Side-chain replacements in a nanobody against bacterial nitrogen regulatory protein P-II

Target, nitrogen regulatory protein P-II: MIRVVCFIRPHRLEPVKSAISALGISGLSVSDVRGTGNSPERADFFGGDEGVVALPIRARLEVVVPDDMVDTVTDAIVETAQTGEPGDGKIFLERVIDAVRIRTEERGEEAV

Starting binder, a 123-residue nanobody (VHH): EVQLVESGGGLVQPGGSLRLSCAASGFTFSFYPMSWVRQAPGKGLEWIGRIHIFGTINYNPSLKSLVTISRDNSKNTLYLQMNSLRAEDTATYYCARAKRGGTRRLTRESFYWGQGTTVTVSS

The site is a helical surface where the target's A19, A22, L23, M69 and A76 offer nonpolar contact alongside T72 and three acidic residues, D71, D75 and E79. In the starting binder, CDR1 rests on L23, M69, T72 and D75. CDR2 surrounds E79 and covers much of the nonpolar patch, while CDR3 reaches D71 and D75.

Numbering is sequential along each chain and follows no antibody scheme. All structures and outcomes here are computed predictions, with no experimental check. Each round makes one replacement in the baseline, meaning the best binder so far.

1. F54I, in CDR2, is predicted to bind far more weakly than the starting baseline. The binder's F54 lies against target A19, A22, L23, A76 and E79, and its backbone hydrogen bonds to E79. The variant cannot be placed reliably, so its contacts are unknown. Isoleucine is also hydrophobic, but its shorter, beta-branched shape probably cannot cover the patch as a flat ring does.

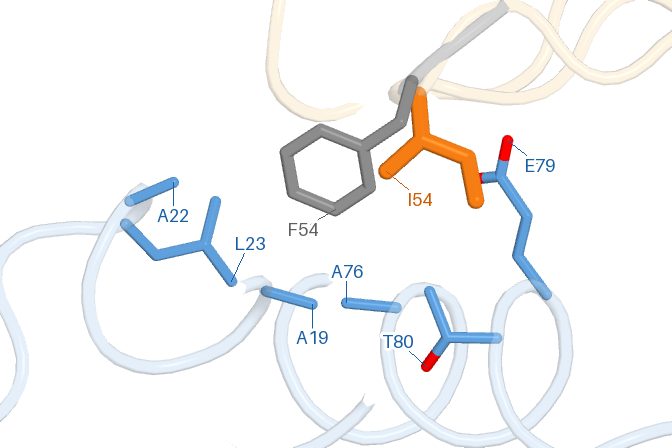
F54I laid onto the earlier design's pose, with the old side chain in gray, the new one in orange and target A19, A22, L23, A76, E79 and T80 in blue. These views use one predicted model apiece and draw its polar contacts as dashes; the text counts only contacts that most of the models share.

2. For F54M, the computed effect on binding is unfavorable. Again there is no dependable pose to compare with the ring's contacts. The penalty is smaller than with isoleucine, perhaps because a long, flexible chain adapts better to the target's nonpolar patch. F54 stays.

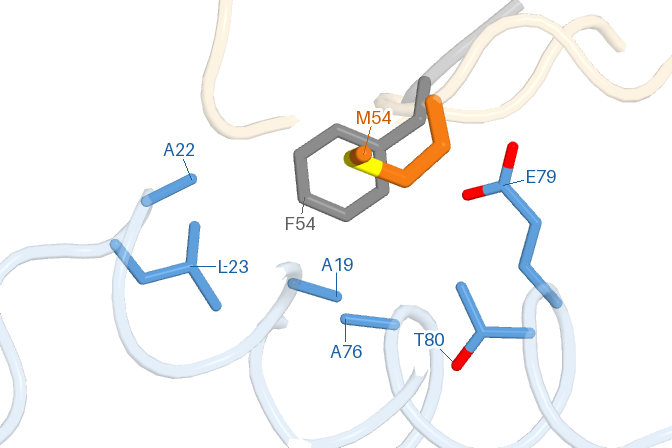
F54M beside target A19, A22, L23, A76, E79 and T80.

3. G102I, in CDR3, renders the binder far more potent at binding in the prediction, and becomes the baseline. Glycine offers only a backbone hydrogen bond to target D75. Isoleucine keeps that bond and adds packing against the same residue, while the binder's I53 gains contact with target T72. Even an acidic residue has carbon atoms to pack against, and the added bulk plausibly helps seat both loops.

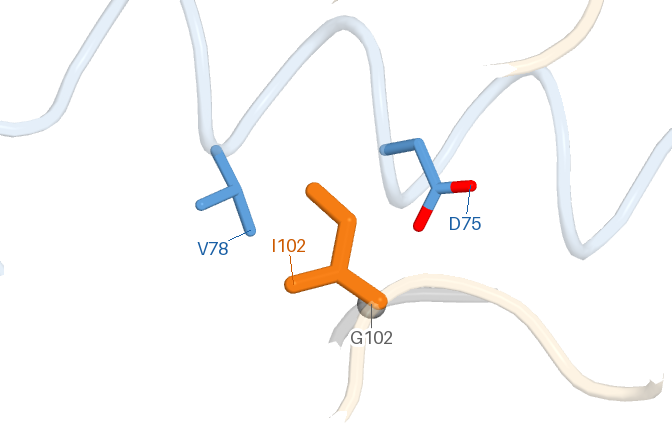
G102I with target D75 and V78.

4. Judged against the new baseline, the R100Y variant's predicted hold on the target is far looser. The binder's R100, in CDR3, forms a salt bridge with target D71 in the starting design but only grazes it in this baseline. The tyrosine variant has no trustworthy pose, so contacts do not explain the size of the drop. Lost positive charge or a poorly accommodated ring could contribute.

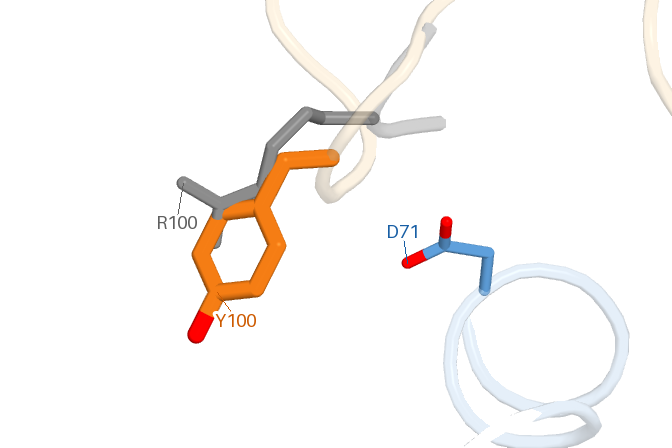
R100Y with target D71.

5. The H52M variant, altered in CDR2, is expected to bind tighter than the baseline. Histidine and methionine both lean on target E79, and the binder's neighboring I53 now also meets target D75. A flexible side chain in place of the ring may let the loop settle more snugly on the helix. The baseline now carries G102I and H52M.

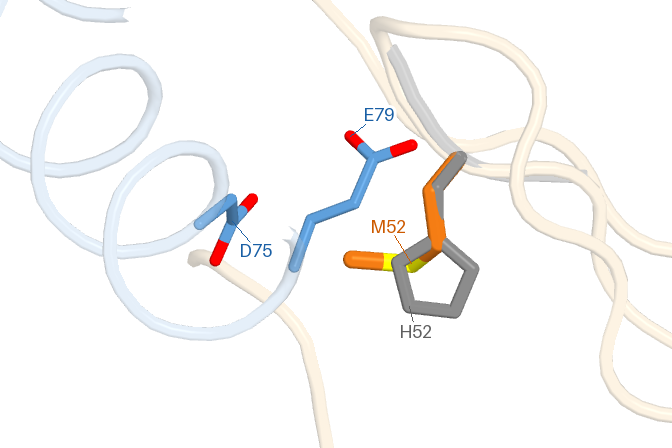
H52M with target D75 and E79.

6. For P33A, in CDR1, the modelled effect on binding is about neutral. Proline rests against target D75, whereas alanine makes no consistent contact with the target. That suggests the proline's contact contributes little. With no clear gain, the baseline keeps P33.

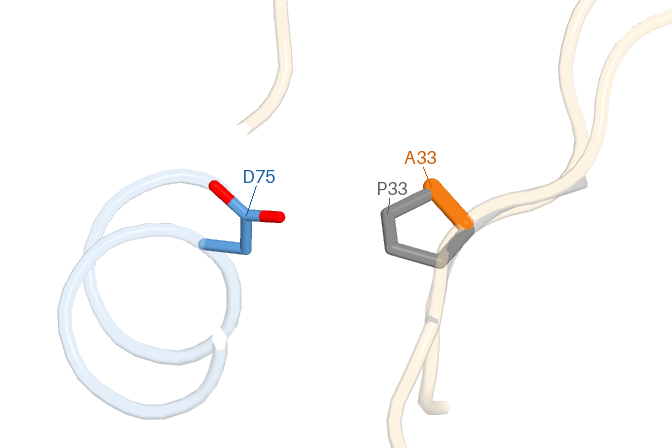
P33A with target D75.

7. Y32W, also in CDR1, leaves the binder's predicted affinity about where it was. Tyrosine just brushes target T72, and the larger tryptophan lies against target D71. A new contact evidently need not bring a net benefit, and the replacement is not kept.

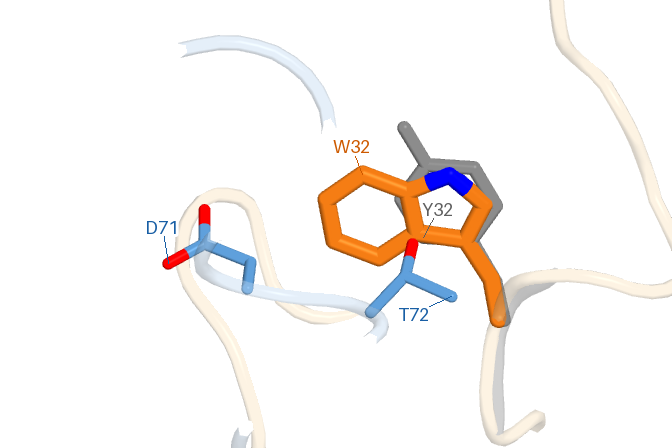
Y32W with target D71 and T72.

8. Compared with the baseline, P33R has a looser computed hold on the target. Arginine preserves the packing against target D75 and adds a salt bridge to it. However, the binder's I102 loses its backbone hydrogen bond and packing with D75, along with the contact it makes with target V78 in this baseline. The likely reading is that arginine competes with CDR3 for the same spot, and the charge pair does not repay the loss.

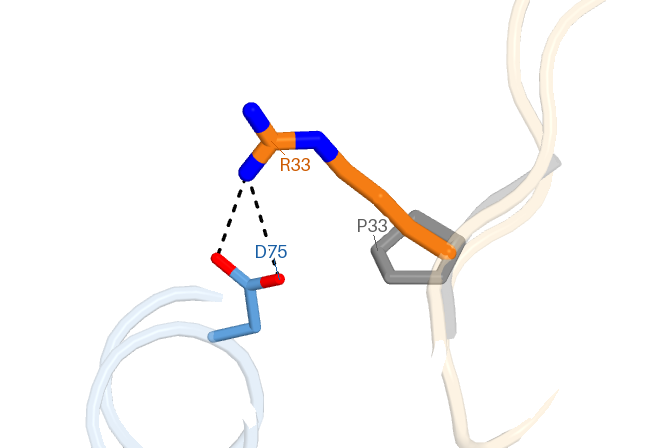
P33R with target D75.

9. So, I102F versus the baseline: the variant is predicted to bind more weakly. The backbone hydrogen bond to target D75 survives, but phenylalanine does not reproduce isoleucine's packing against D75 and V78. Both side chains are hydrophobic, which points to shape as the problem. I102 stays.

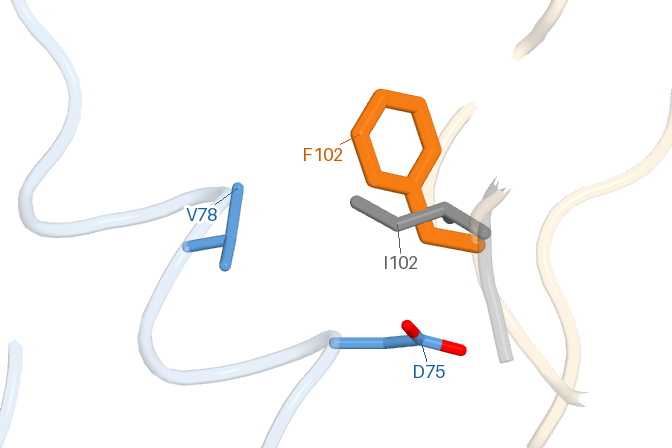
I102F with target D75 and V78.

10. The predicted effect of R100K on binding is roughly neutral. In the current baseline, arginine forms a salt bridge with target D71, which lysine only skims. That particular bridge therefore seems dispensable. Taken with the tyrosine result, this suggests that a flexible, positively charged chain suits the position, though charge and shape are not tested separately. R100 is retained.

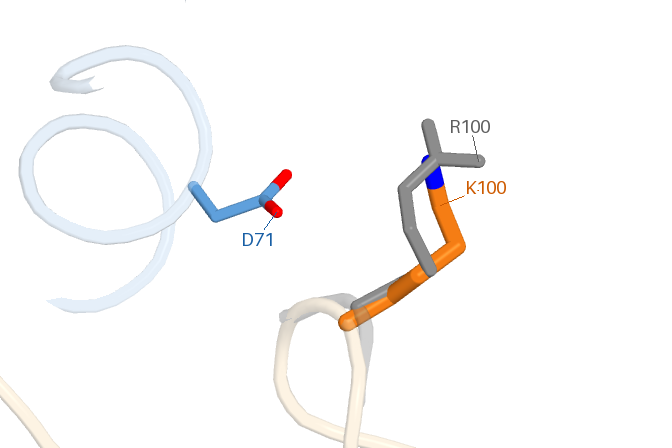
R100K with target D71.

11. P33K makes the binder less potent at binding, as modelled. Like arginine, lysine packs against target D75 and adds a salt bridge that proline cannot make. Once more, the binder's I102 loses its hydrogen bond to D75 and its packing with D75 and V78. Seeing the same trade twice supports the idea that a long basic residue here displaces CDR3.

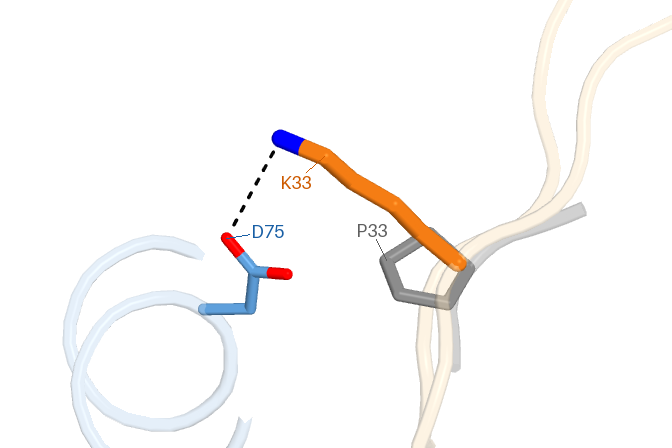
P33K with target D75.

12. Judged against the baseline, the F31Y variant's expected hold is neither firmer nor looser. At this CDR1 position, either ring sits against target L23, M69 and T72, with a backbone hydrogen bond to T72. The extra hydroxyl appears to be tolerated without adding anything, so F31 stays.

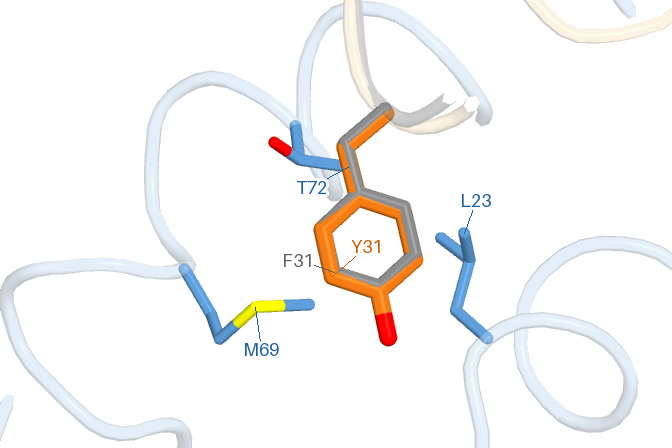
F31Y with target L23, M69 and T72.

13. The F54V variant is computed to bind more weakly than the baseline. Valine keeps the backbone hydrogen bond and packing with target E79, but gives up A19, A22, L23 and A76. It is probably too short to reach them. Since isoleucine and methionine also fall short of phenylalanine, the patch seems to call for the ring's breadth.

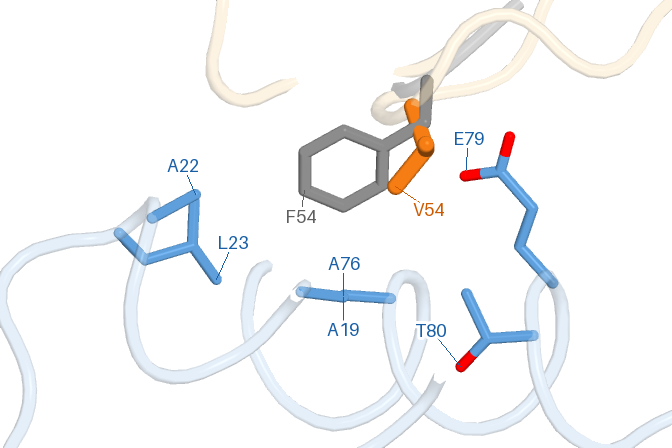
F54V beside target A19, A22, L23, A76, E79 and T80.

14. For I102G, which restores the starting residue, the predicted effect on binding is unfavorable. Glycine still hydrogen bonds to target D75 through its backbone, but the packing against D75 and V78 disappears. The binder's I53 also loses touch with target A76. This mirrors round 3 and indicates that isoleucine still matters with M52 present.

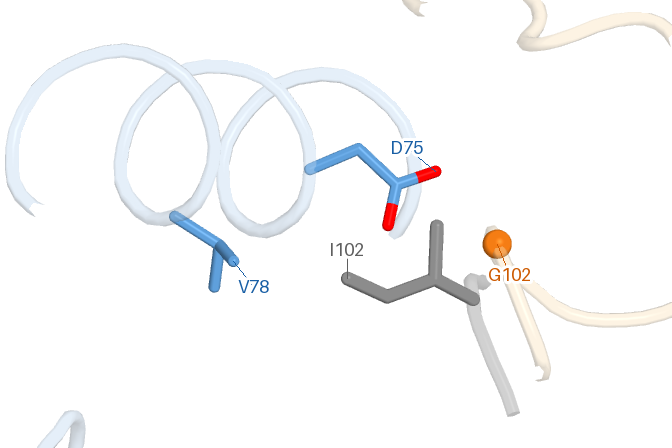
I102G with target D75 and V78.

15. I102A lowers the binder's expected affinity for the target. Where isoleucine engages target D75 and V78, alanine holds no lasting contact, not even the backbone hydrogen bond. A methyl group is presumably too small to anchor this part of the loop.

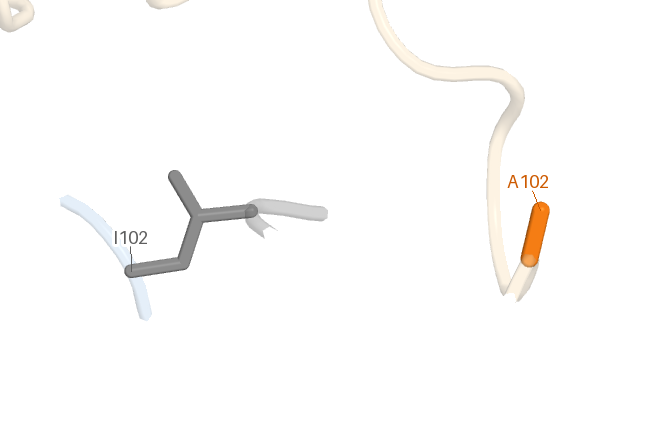
I102A with the old binder laid onto the new pose, where no target residue is close enough to be drawn.

16. Next to the baseline, I102Y has a looser modelled hold on the target. Tyrosine keeps none of isoleucine's contacts with target D75 and V78 and finds no stable substitute, while the binder's I53 comes away from target A76. With two smaller and two aromatic residues all trailing isoleucine, a medium-sized aliphatic chain looks like the best fit among those tried.

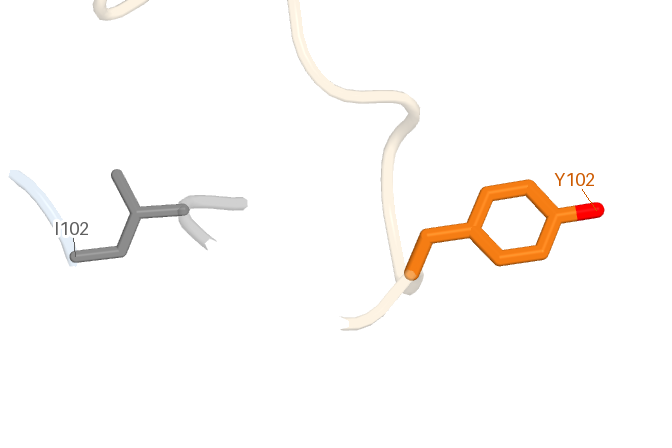
I102Y with the old binder laid onto the new pose and no target residue near enough to be drawn.

17. The G101V variant, altered in CDR3, is predicted to bind far more weakly than the baseline. Glycine's backbone hydrogen bond to target D71 gives way to valine packing against that residue. The binder's I102 also loses its hydrogen bond to target D75, and its I53 loses contact with target D75 and A76. Glycine may permit a backbone shape or close approach that valine prevents, with consequences reaching CDR2.

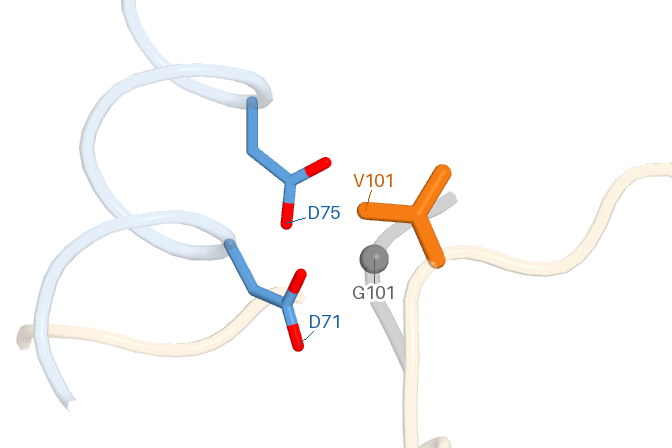
G101V with target D71 and D75.

The best design overall carries H52M and G102I. It is predicted to bind far better than the start, with moderate confidence in the modelled interface.

Final sequence: EVQLVESGGGLVQPGGSLRLSCAASGFTFSFYPMSWVRQAPGKGLEWIGRIMIFGTINYNPSLKSLVTISRDNSKNTLYLQMNSLRAEDTATYYCARAKRGITRRLTRESFYWGQGTTVTVSS

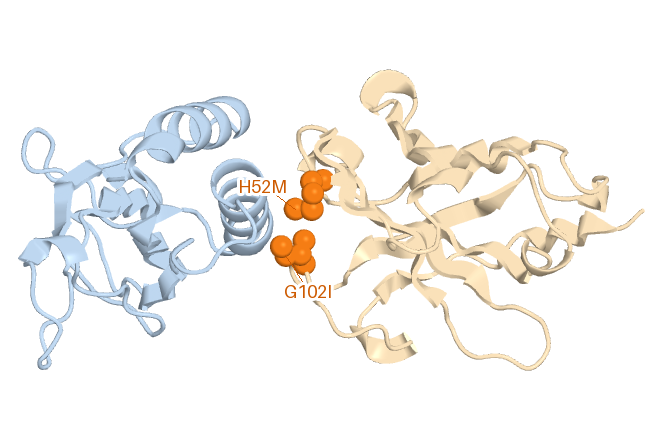
The whole final complex, with the target in pale blue, the binder in pale orange and the side chains changed by H52M and G102I as orange spheres.

For this target, the predictions favor well-fitted nonpolar side chains on a binder whose backbone hydrogen bonds to the acidic residues. The clearest preferences are phenylalanine at binder position 54, spanning the target's A19, A22, L23 and A76, and isoleucine at 102, against target D75 and V78. Methionine is favored over histidine at 52, glycine over valine at 101, and either arginine or lysine suits 100. Binder residues 53 to 56 all hydrogen bond to target E79 through their backbones, an arrangement that looks worth preserving. CDR1 is more forgiving, accepting F or Y at 31, Y or W at 32, and P or A at 33.

The predictions argue against aliphatic substitutes for the ring at 54, tiny or aromatic residues at 102, tyrosine at 100 and valine at 101. They also disfavor arginine or lysine at 33, where a new salt bridge to target D75 comes at the expense of the contacts made by the binder's I102.